A methionine stood at the head of a helix rich in leucine, isoleucine and alanine, on an HNH domain-containing protein from Variovorax. That helix, with neighbouring loops and helical segments, formed the target site for a 65-residue minibinder made of an N-terminal loop and two helices. Every structure and binding outcome described here came from computation, and none was measured.

Target sequence: MWANLRLRSLRRAACREQGGLCYYCLRLMHGDCTAEHLQARRDGGRDTRENIVATHRLCNSRRHQLFPVEAPEPMAYAILIMLAELAGIDLEDLAQTRPRRISTGPMPS

Starting binder: MINFKFKFPRDVREELRKIAEKIAKEVKKNKGDPDSRLKIIKYILKFVKKFEKKLKDIKKKKKKK

Folding the sequences together gives this model.
């Protein structure tokens, strides 16, 4: 399908423009790169250079895990991630969305 | 002159730094209070929505040619 070829090209272009850095976490993707629509297709978003960014696959999944009911749009989520990092906050711990396997005993080793 | 090394414009980044310092203070003040965690997330989301609007407005201005 022609749209898939265009989206793959846009993803590669976004990755180059971003210097290989994930749109959300600003760390190197090392080939773990997926296209993300800034404006979702269901909201009229198109496959254009201005509407496509590159993200880690897991960072995109994490957005929906943190906000399973209504995820913020990608730009809002990117701002949230930046604010949390600047403030030294662990969002998953704060939102209590990360699985909890807490060892409260003495160190086993 | 904005490139992806600096995802956000300079003035937005400086405001984000100032807000991040306020958030860090709130987190430290409420450390150890589990009920404050949701309150802090809501506090952060308030600023996120404000800055999202600001960034969308900046993008609209950049498209004027």
């Amino acid at each position: 399908m022609w749209a898939n070829l265009r989206l793959r090209s846009l993803r590669r272009a976004a990755c180059r423009e971003q210097g290989g850095l994930c749109y959300y976490c600003l760390r190197l993707m090392h080939g773990d790169c997926t296209a993300e629509h800034l404006q979702a297709r269901r909201d009229g978003g198109r496959d254009t250079r201005e509407n496509i960014v590159a993200t880690h696959r897991l960072c995109n999944s994490r957005r929906h895990q943190l906000f399973p009911v209504e995820a913020p749009e990608p730009m809002a989520y990117a701002i949230l991630i930046m604010l949390a990092e600047l403030a030294g906050i662990d969002l998953e711990d704060l939102a209590q969305t990360r699985p909890r396997r807490i060892s409260t005993g003495p160190m086993p080793s | 002159m904005i490139n992806f090394k600096f995802k956000f414009p300079r003035d937005v980044r400086e405001e984000l730094r100032k807000i991040a310092e306020k958030i860090a203070k709130e987190v430290k003040k409420n450390k150890g209070d589990p009920d404050s965690r949701l309150k802090i997330i809501k506090y952060i989301l308030k600023f996120v929505k404000k800055f999202e609007k600001k960034l969308k407005d900046i993008k609209k201005k950049k498209k004027k040619k």

At the outset, the binder's first helix lay against target Leu83, Leu86, Ala87 and Ile89, while its second reached from target Leu94 to Met75. Each step altered the incumbent, the best design up to that point, and was judged against it.

## Step 1: Lys7Met

Binder Lys7, in the N-terminal loop, only grazed target Tyr23. With Lys7Met, the binder ended up binding better in the prediction, and the variant became the incumbent. The methionine found no lasting partner, although binder Glu52 gained contact with target Met75. Removing a charge may have helped the loop settle near a nonpolar surface, but the contacts offered no direct explanation.

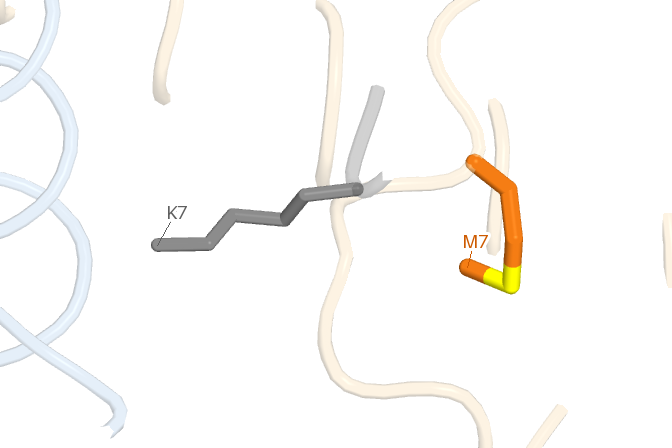
Lys7Met, with the old binder laid onto the new pose, the old side chain gray and the new one orange; target residues, blue in these close-ups, are too distant to appear. Here and below, any dashes link polar atoms that lie close in one sampled model; a bond that most other predictions lack is treated as absent in the text.

## Step 2: Arg37Tyr

Binder Arg37, in the second helix, rested against target Leu94 and Gln96. Predicted binding of the Arg37Tyr mutant was greatly diminished, and the incumbent stayed. The variant could not be placed reliably on the target. A rigid, uncharged ring was probably a poor replacement for a flexible cation near the target's acidic Asp93.

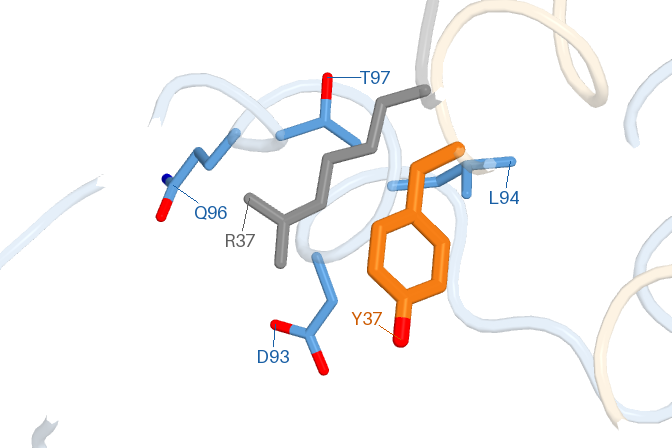
Arg37Tyr with target Asp93, Leu94, Gln96 and Thr97.

## Step 3: Ile41Val

One helical turn along, binder Ile41 also met target Leu94. The Ile41Val variant had lower computed affinity than the incumbent and was dropped. Valine, shorter by one carbon, hardly reached the leucine. Binder Arg37 gained a salt bridge to target Asp93, but this apparently did not repay the looser hydrophobic packing.

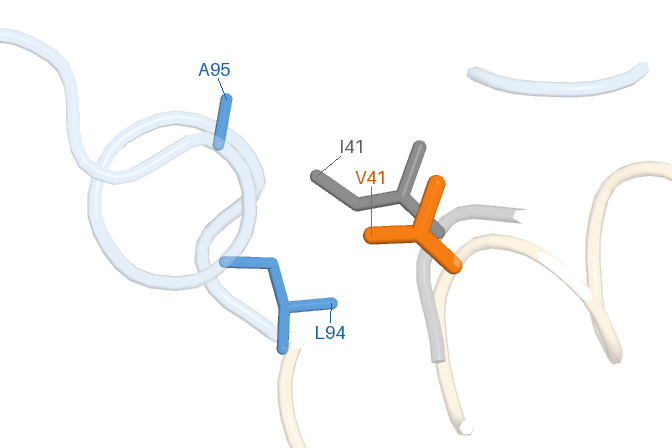
Ile41Val with target Leu94 and Ala95.

## Step 4: Lys56His

Farther down the second helix, binder Lys56 lay against target Met75. Lys56His was predicted to be strongly detrimental to binding and was not kept. No dependable binding geometry emerged. Histidine lacks both the long aliphatic stem and the reliable positive charge of lysine, and either might have mattered: target Glu73 had formed a salt bridge with this lysine in the starting design.

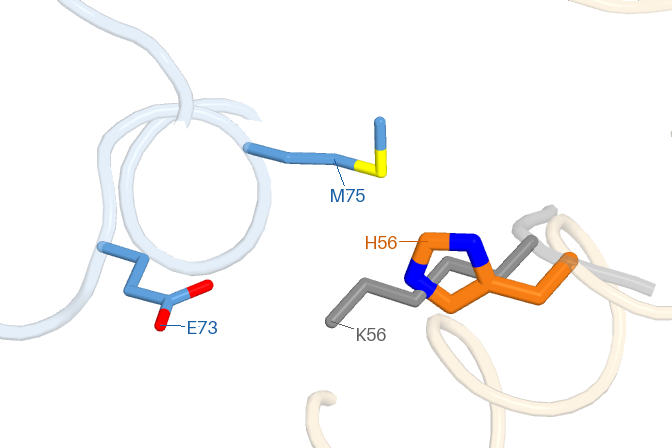
Lys56His with target Glu73 and Met75.

## Step 5: Phe6Leu

Binder Phe6, in the loop, made only glancing contact with target Tyr23. Against the target, the Phe6Leu variant performed worse in the model than the incumbent, which remained. Leucine held no persistent contact. Elsewhere, binder Glu52 met target Ile79 and moved away from the like charge of target Glu73. The ring may have supported the loop more than its faint contact suggested.

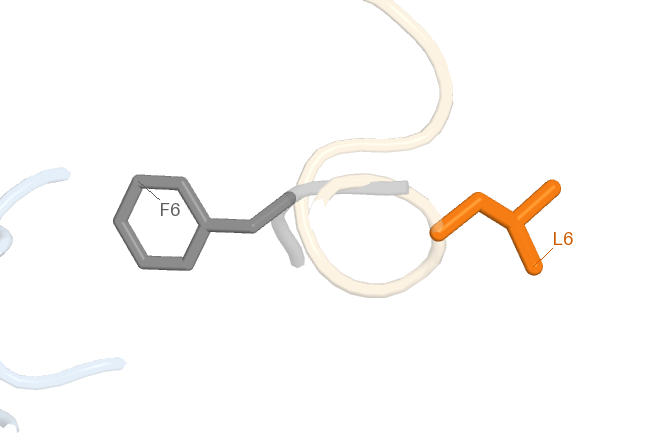
Phe6Leu, with the old binder laid onto the new pose and no target residue near enough to draw.

## Step 6: Ala20Ser

Binder Ala20, in the first helix, fitted against target Leu86 and Ala87. With Ala20Ser, the binder was expected to bind far worse, and the substitution was discarded. Serine kept Leu86 but lost Ala87. A hydroxyl adds bulk and is costly to bury without a hydrogen-bond partner, so it probably suited this close, nonpolar contact poorly.

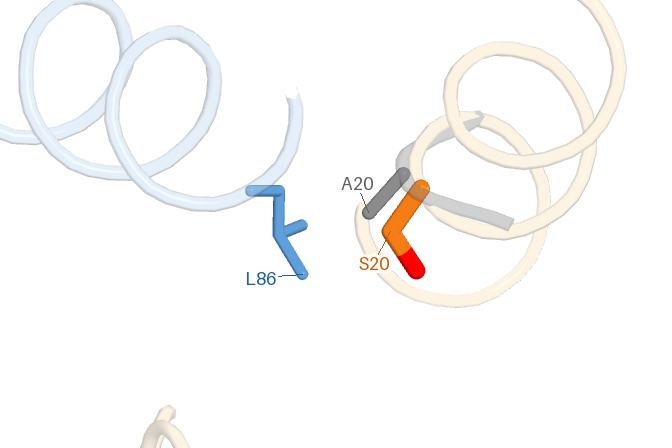
Ala20Ser with target Leu86, the old binder laid onto the new pose.

## Step 7: Glu52Asn

Binder Glu52, in the second helix, leaned on target Met75 and Ala76 while lying close to the similarly charged target Glu73. Modelled binding of the Glu52Asn mutant was sharply diminished, leaving the incumbent in place. Its position on the target was uncertain. Any relief of charge repulsion was apparently outweighed by the loss of something glutamate supplied, perhaps its longer reach.

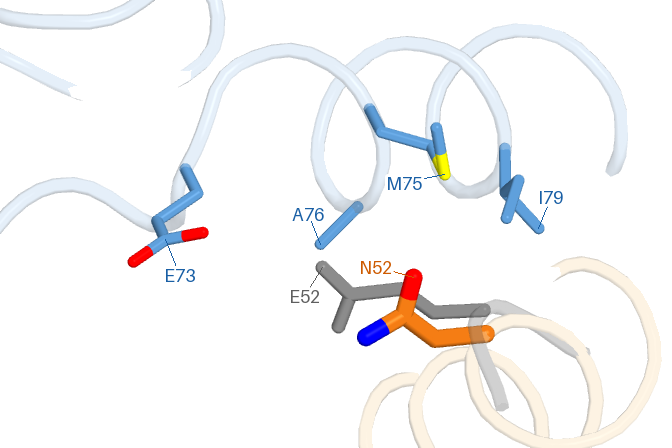
Glu52Asn laid onto the earlier design's pose, with target Glu73, Met75, Ala76 and Ile79.

## Step 8: Glu52Ala

Glu52Ala replaced the same glutamate, beside target Met75, Ala76 and Glu73, with a small, helix-favoring residue. Predicted affinity was far lower than the incumbent's, and the variant was set aside. Alanine still touched Met75 and Ala76, and binder Arg37 gained a hydrogen bond to the backbone of target Asp93. However, binder Phe4 lost target Leu26, and binder Ile23 lost target Ala87. Since both shorter, neutral replacements fared badly, glutamate's length or charge may have helped set the binder's overall seating.

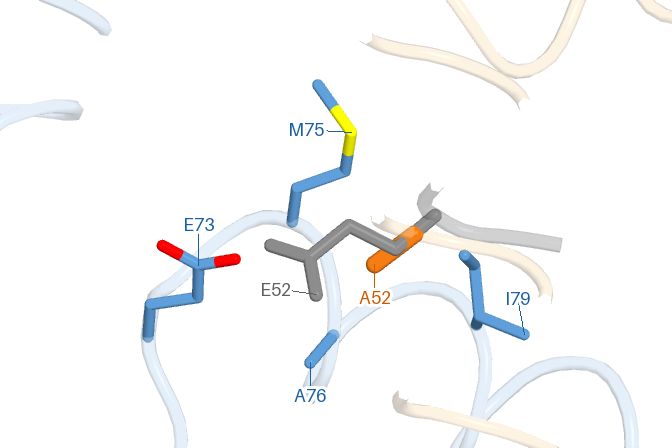
Glu52Ala with target Glu73, Met75, Ala76 and Ile79.

## Step 9: Ile2Val + Phe6Leu

In the binder's loop, Ile2 had no regular partner and Phe6 brushed target Tyr23. Ile2Val + Phe6Leu was computed to be detrimental to binding, and neither substitution was retained. Neither new side chain engaged the target consistently, and binder Phe4 lost target Leu26. Phe6Leu had already been unfavorable alone, so the result said little about valine beyond its failure to rescue the loop.

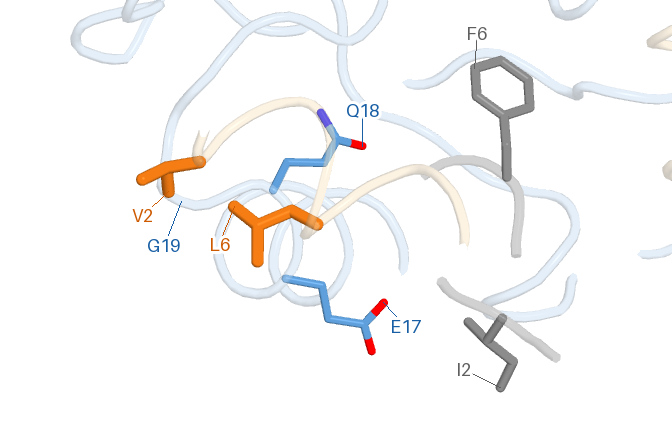
Ile2Val + Phe6Leu with target Glu17, Gln18 and Gly19, the old binder laid onto the new pose.

## Step 10: Ile2Val + Phe51Tyr

This step paired the unengaged binder Ile2 with binder Phe51, which sat against target Ile79 from the second helix. The Ile2Val + Phe51Tyr variant performed far worse than the incumbent in the prediction and was rejected. Valine reached target Leu26 and binder Ile41 met target Phe67, but tyrosine scarcely touched Ile79. A hydroxyl at this hydrophobic contact was a plausible cause, although neither substitution was tested alone.

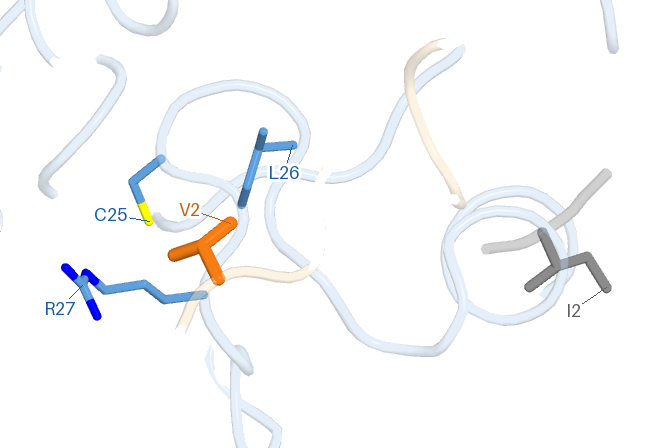
Ile2Val with target Cys25, Leu26 and Arg27, the old binder laid onto the new pose.

## Step 11: Phe6Met

Phe6Met put a flexible chain in place of the binder ring that skimmed target Tyr23. The binder ended up with weaker predicted binding, so phenylalanine stayed. Methionine made no sustained contact, binder Phe4 lost target Leu26, and binder Arg37 came near the like charge of target Arg100. As with leucine, hydrophobicity alone seemed insufficient at this position.

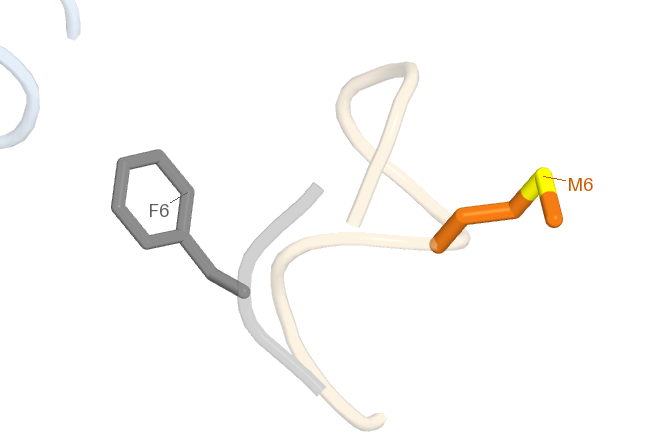
Phe6Met, with the old binder laid onto the new pose and no target residue within drawing distance.

## Step 12: Phe4Met

Binder Phe4, also in the loop, rested on target Leu26. Computed binding of the Phe4Met mutant was enhanced, and it became the incumbent. Methionine lay instead against Met82 and Leu86 on the target's hydrophobic helix. Binder Arg17 also reached target Leu86, and binder Arg37 formed a salt bridge with target Asp93. The pliable side chain probably fitted a surface that the ring had not used, allowing the loop to reseat.

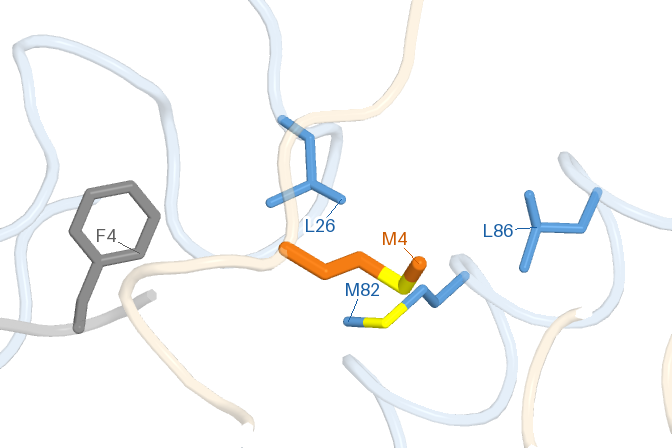
Phe4Met with target Leu26, Met82 and Leu86, the old binder laid onto the new pose.

## Step 13: Phe6Ile

In the new incumbent, binder Phe6 nestled against target Gln18, Tyr23 and Leu26. The Phe6Ile variant had lower predicted affinity and went no further. Isoleucine kept only Gln18. Binder Met7 picked up target Leu26, but the salt bridge between binder Arg37 and target Asp93 disappeared. Leucine, methionine and isoleucine had all fallen short, suggesting that the position needed a broad aromatic face.

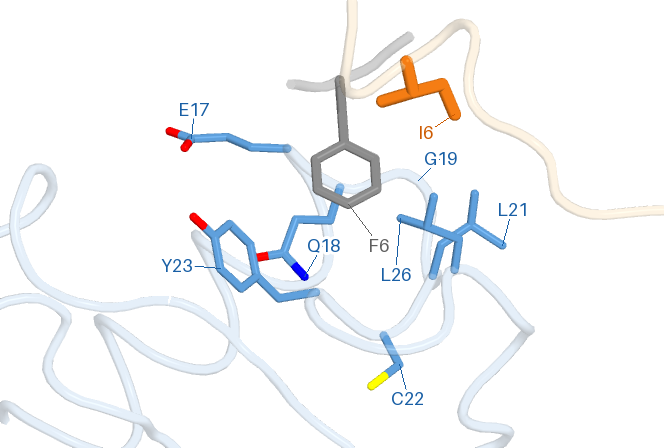
Phe6Ile with target Glu17, Gln18, Gly19, Leu21, Cys22, Tyr23 and Leu26.

## Step 14: Ile23Leu

Binder Ile23, in the first helix, spanned target Leu83 and Ala87. Ile23Leu was expected to be detrimental to binding and was not adopted. Leucine held only Leu83, and binder Arg17 lost target Leu86. Because the two side chains are isomers, shape was the likely cause: branching near the backbone seemed to fill the space beside the target's alanine better.

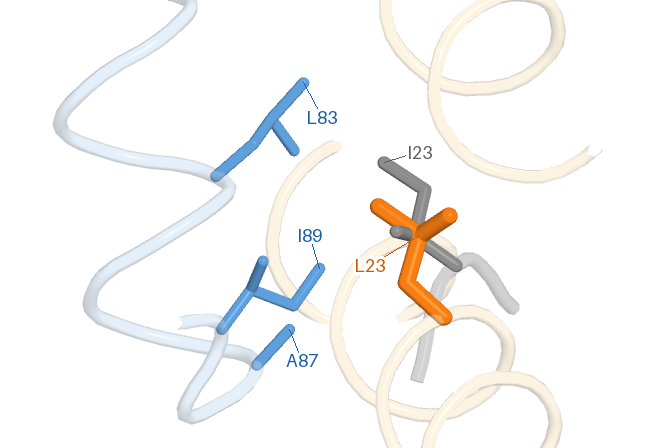
Ile23Leu with target Leu83, Ala87 and Ile89.

## Step 15: Arg37Asn

Binder Arg37 now formed a salt bridge with target Asp93 while lying along target Leu94. The Arg37Asn variant performed worse than the incumbent in the model, and arginine remained. Asparagine touched target Leu94 and Thr97 but could not supply the ion pair. Binder Arg17 also lost target Leu86, and binder Lys59 lost its hydrogen bond to the backbone of target Glu50. Together with the tyrosine result, this pointed to a preference for a long, positively charged side chain.

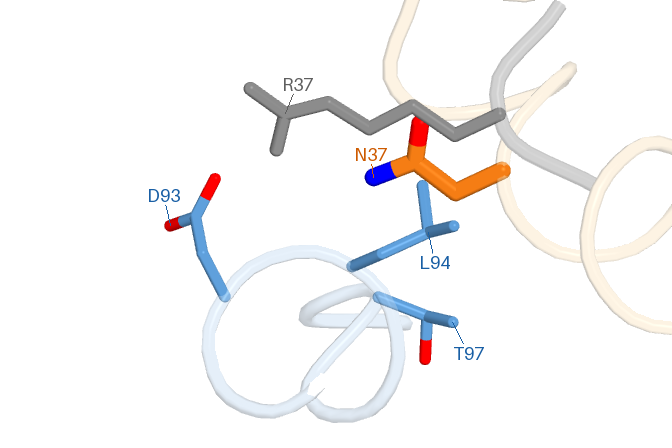
Arg37Asn with target Asp93, Leu94 and Thr97.

## Step 16: Met1Gln

Binder Met1, at the tip of the loop, had no stable contact with the target. With Met1Gln, the binder was predicted to bind better, and the variant took over as incumbent. Glutamine was equally unengaged. A polar residue may suit an exposed terminus, but the contacts did not account for the gain.

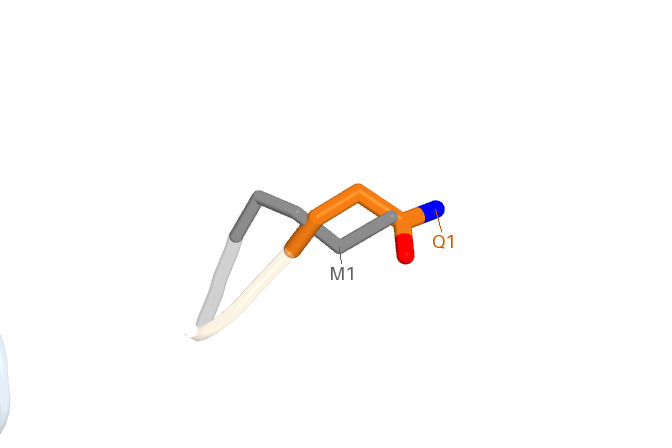
Met1Gln, with no target residue close enough to show.

## Step 17: Ala20Gly + Ile41Leu

Binder Ala20 sat against target Leu86 and Ala87, and binder Ile41 against target Leu94. Modelled binding of the Ala20Gly + Ile41Leu mutant was enhanced, and both substitutions were kept. Glycine only lightly touched alanine's former partners, while leucine maintained the Leu94 contact. Binder Ile44 gained target Leu83, and binder Lys63 gained target Glu50. Glycine may have let the helices approach more closely, and leucine preserved the bulk that valine had lacked, but their contributions could not be separated.

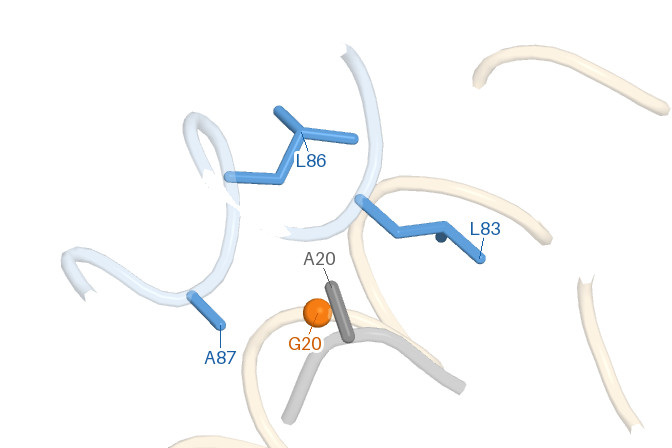
Ala20Gly with target Leu83, Leu86 and Ala87.

## The resulting design

The best design carried Met1Gln + Phe4Met + Lys7Met + Ala20Gly + Ile41Leu. It was predicted to bind far better than the starting binder, with a confidently modelled interface.

Final binder: QINMKFMFPRDVREELRKIGEKIAKEVKKNKGDPDSRLKILKYILKFVKKFEKKLKDIKKKKKKK

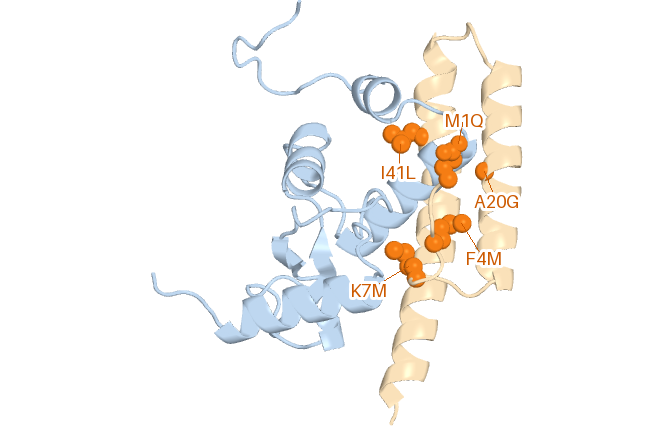
The whole final complex, with the target pale blue, the binder pale orange and side chains that differ from the start shown as orange spheres.

The predictions favored nonpolar coverage of the target's helix from Met75 to Ala87. Binder Phe8, Val48 and Phe51 covered target Ile79, while binder Leu16, Ile23 and Ile44 covered target Leu83. Binder position 23 did better with isoleucine than leucine, position 20 with a very small side chain lacking a hydroxyl, and position 41 with enough aliphatic bulk to reach target Leu94.

In the binder's loop, the predictions favored flexible methionine at position 4 against target Met82 and Leu86, and an aromatic ring at position 6 against target Gln18, Leu21, Tyr23 and Leu26. Binder Met7 ultimately met target Tyr23 and Met82. At the edges of the site, long charged side chains were preferred: binder Arg37 paired with target Asp93, and binder Glu52 and Lys56 lay against target Met75.

The models disfavored replacing those charged residues, even to relieve an apparent repulsion, as well as removing the ring at binder position 6 or shortening position 41. They also argued against a hydroxyl at binder position 20 and, less certainly, at position 51.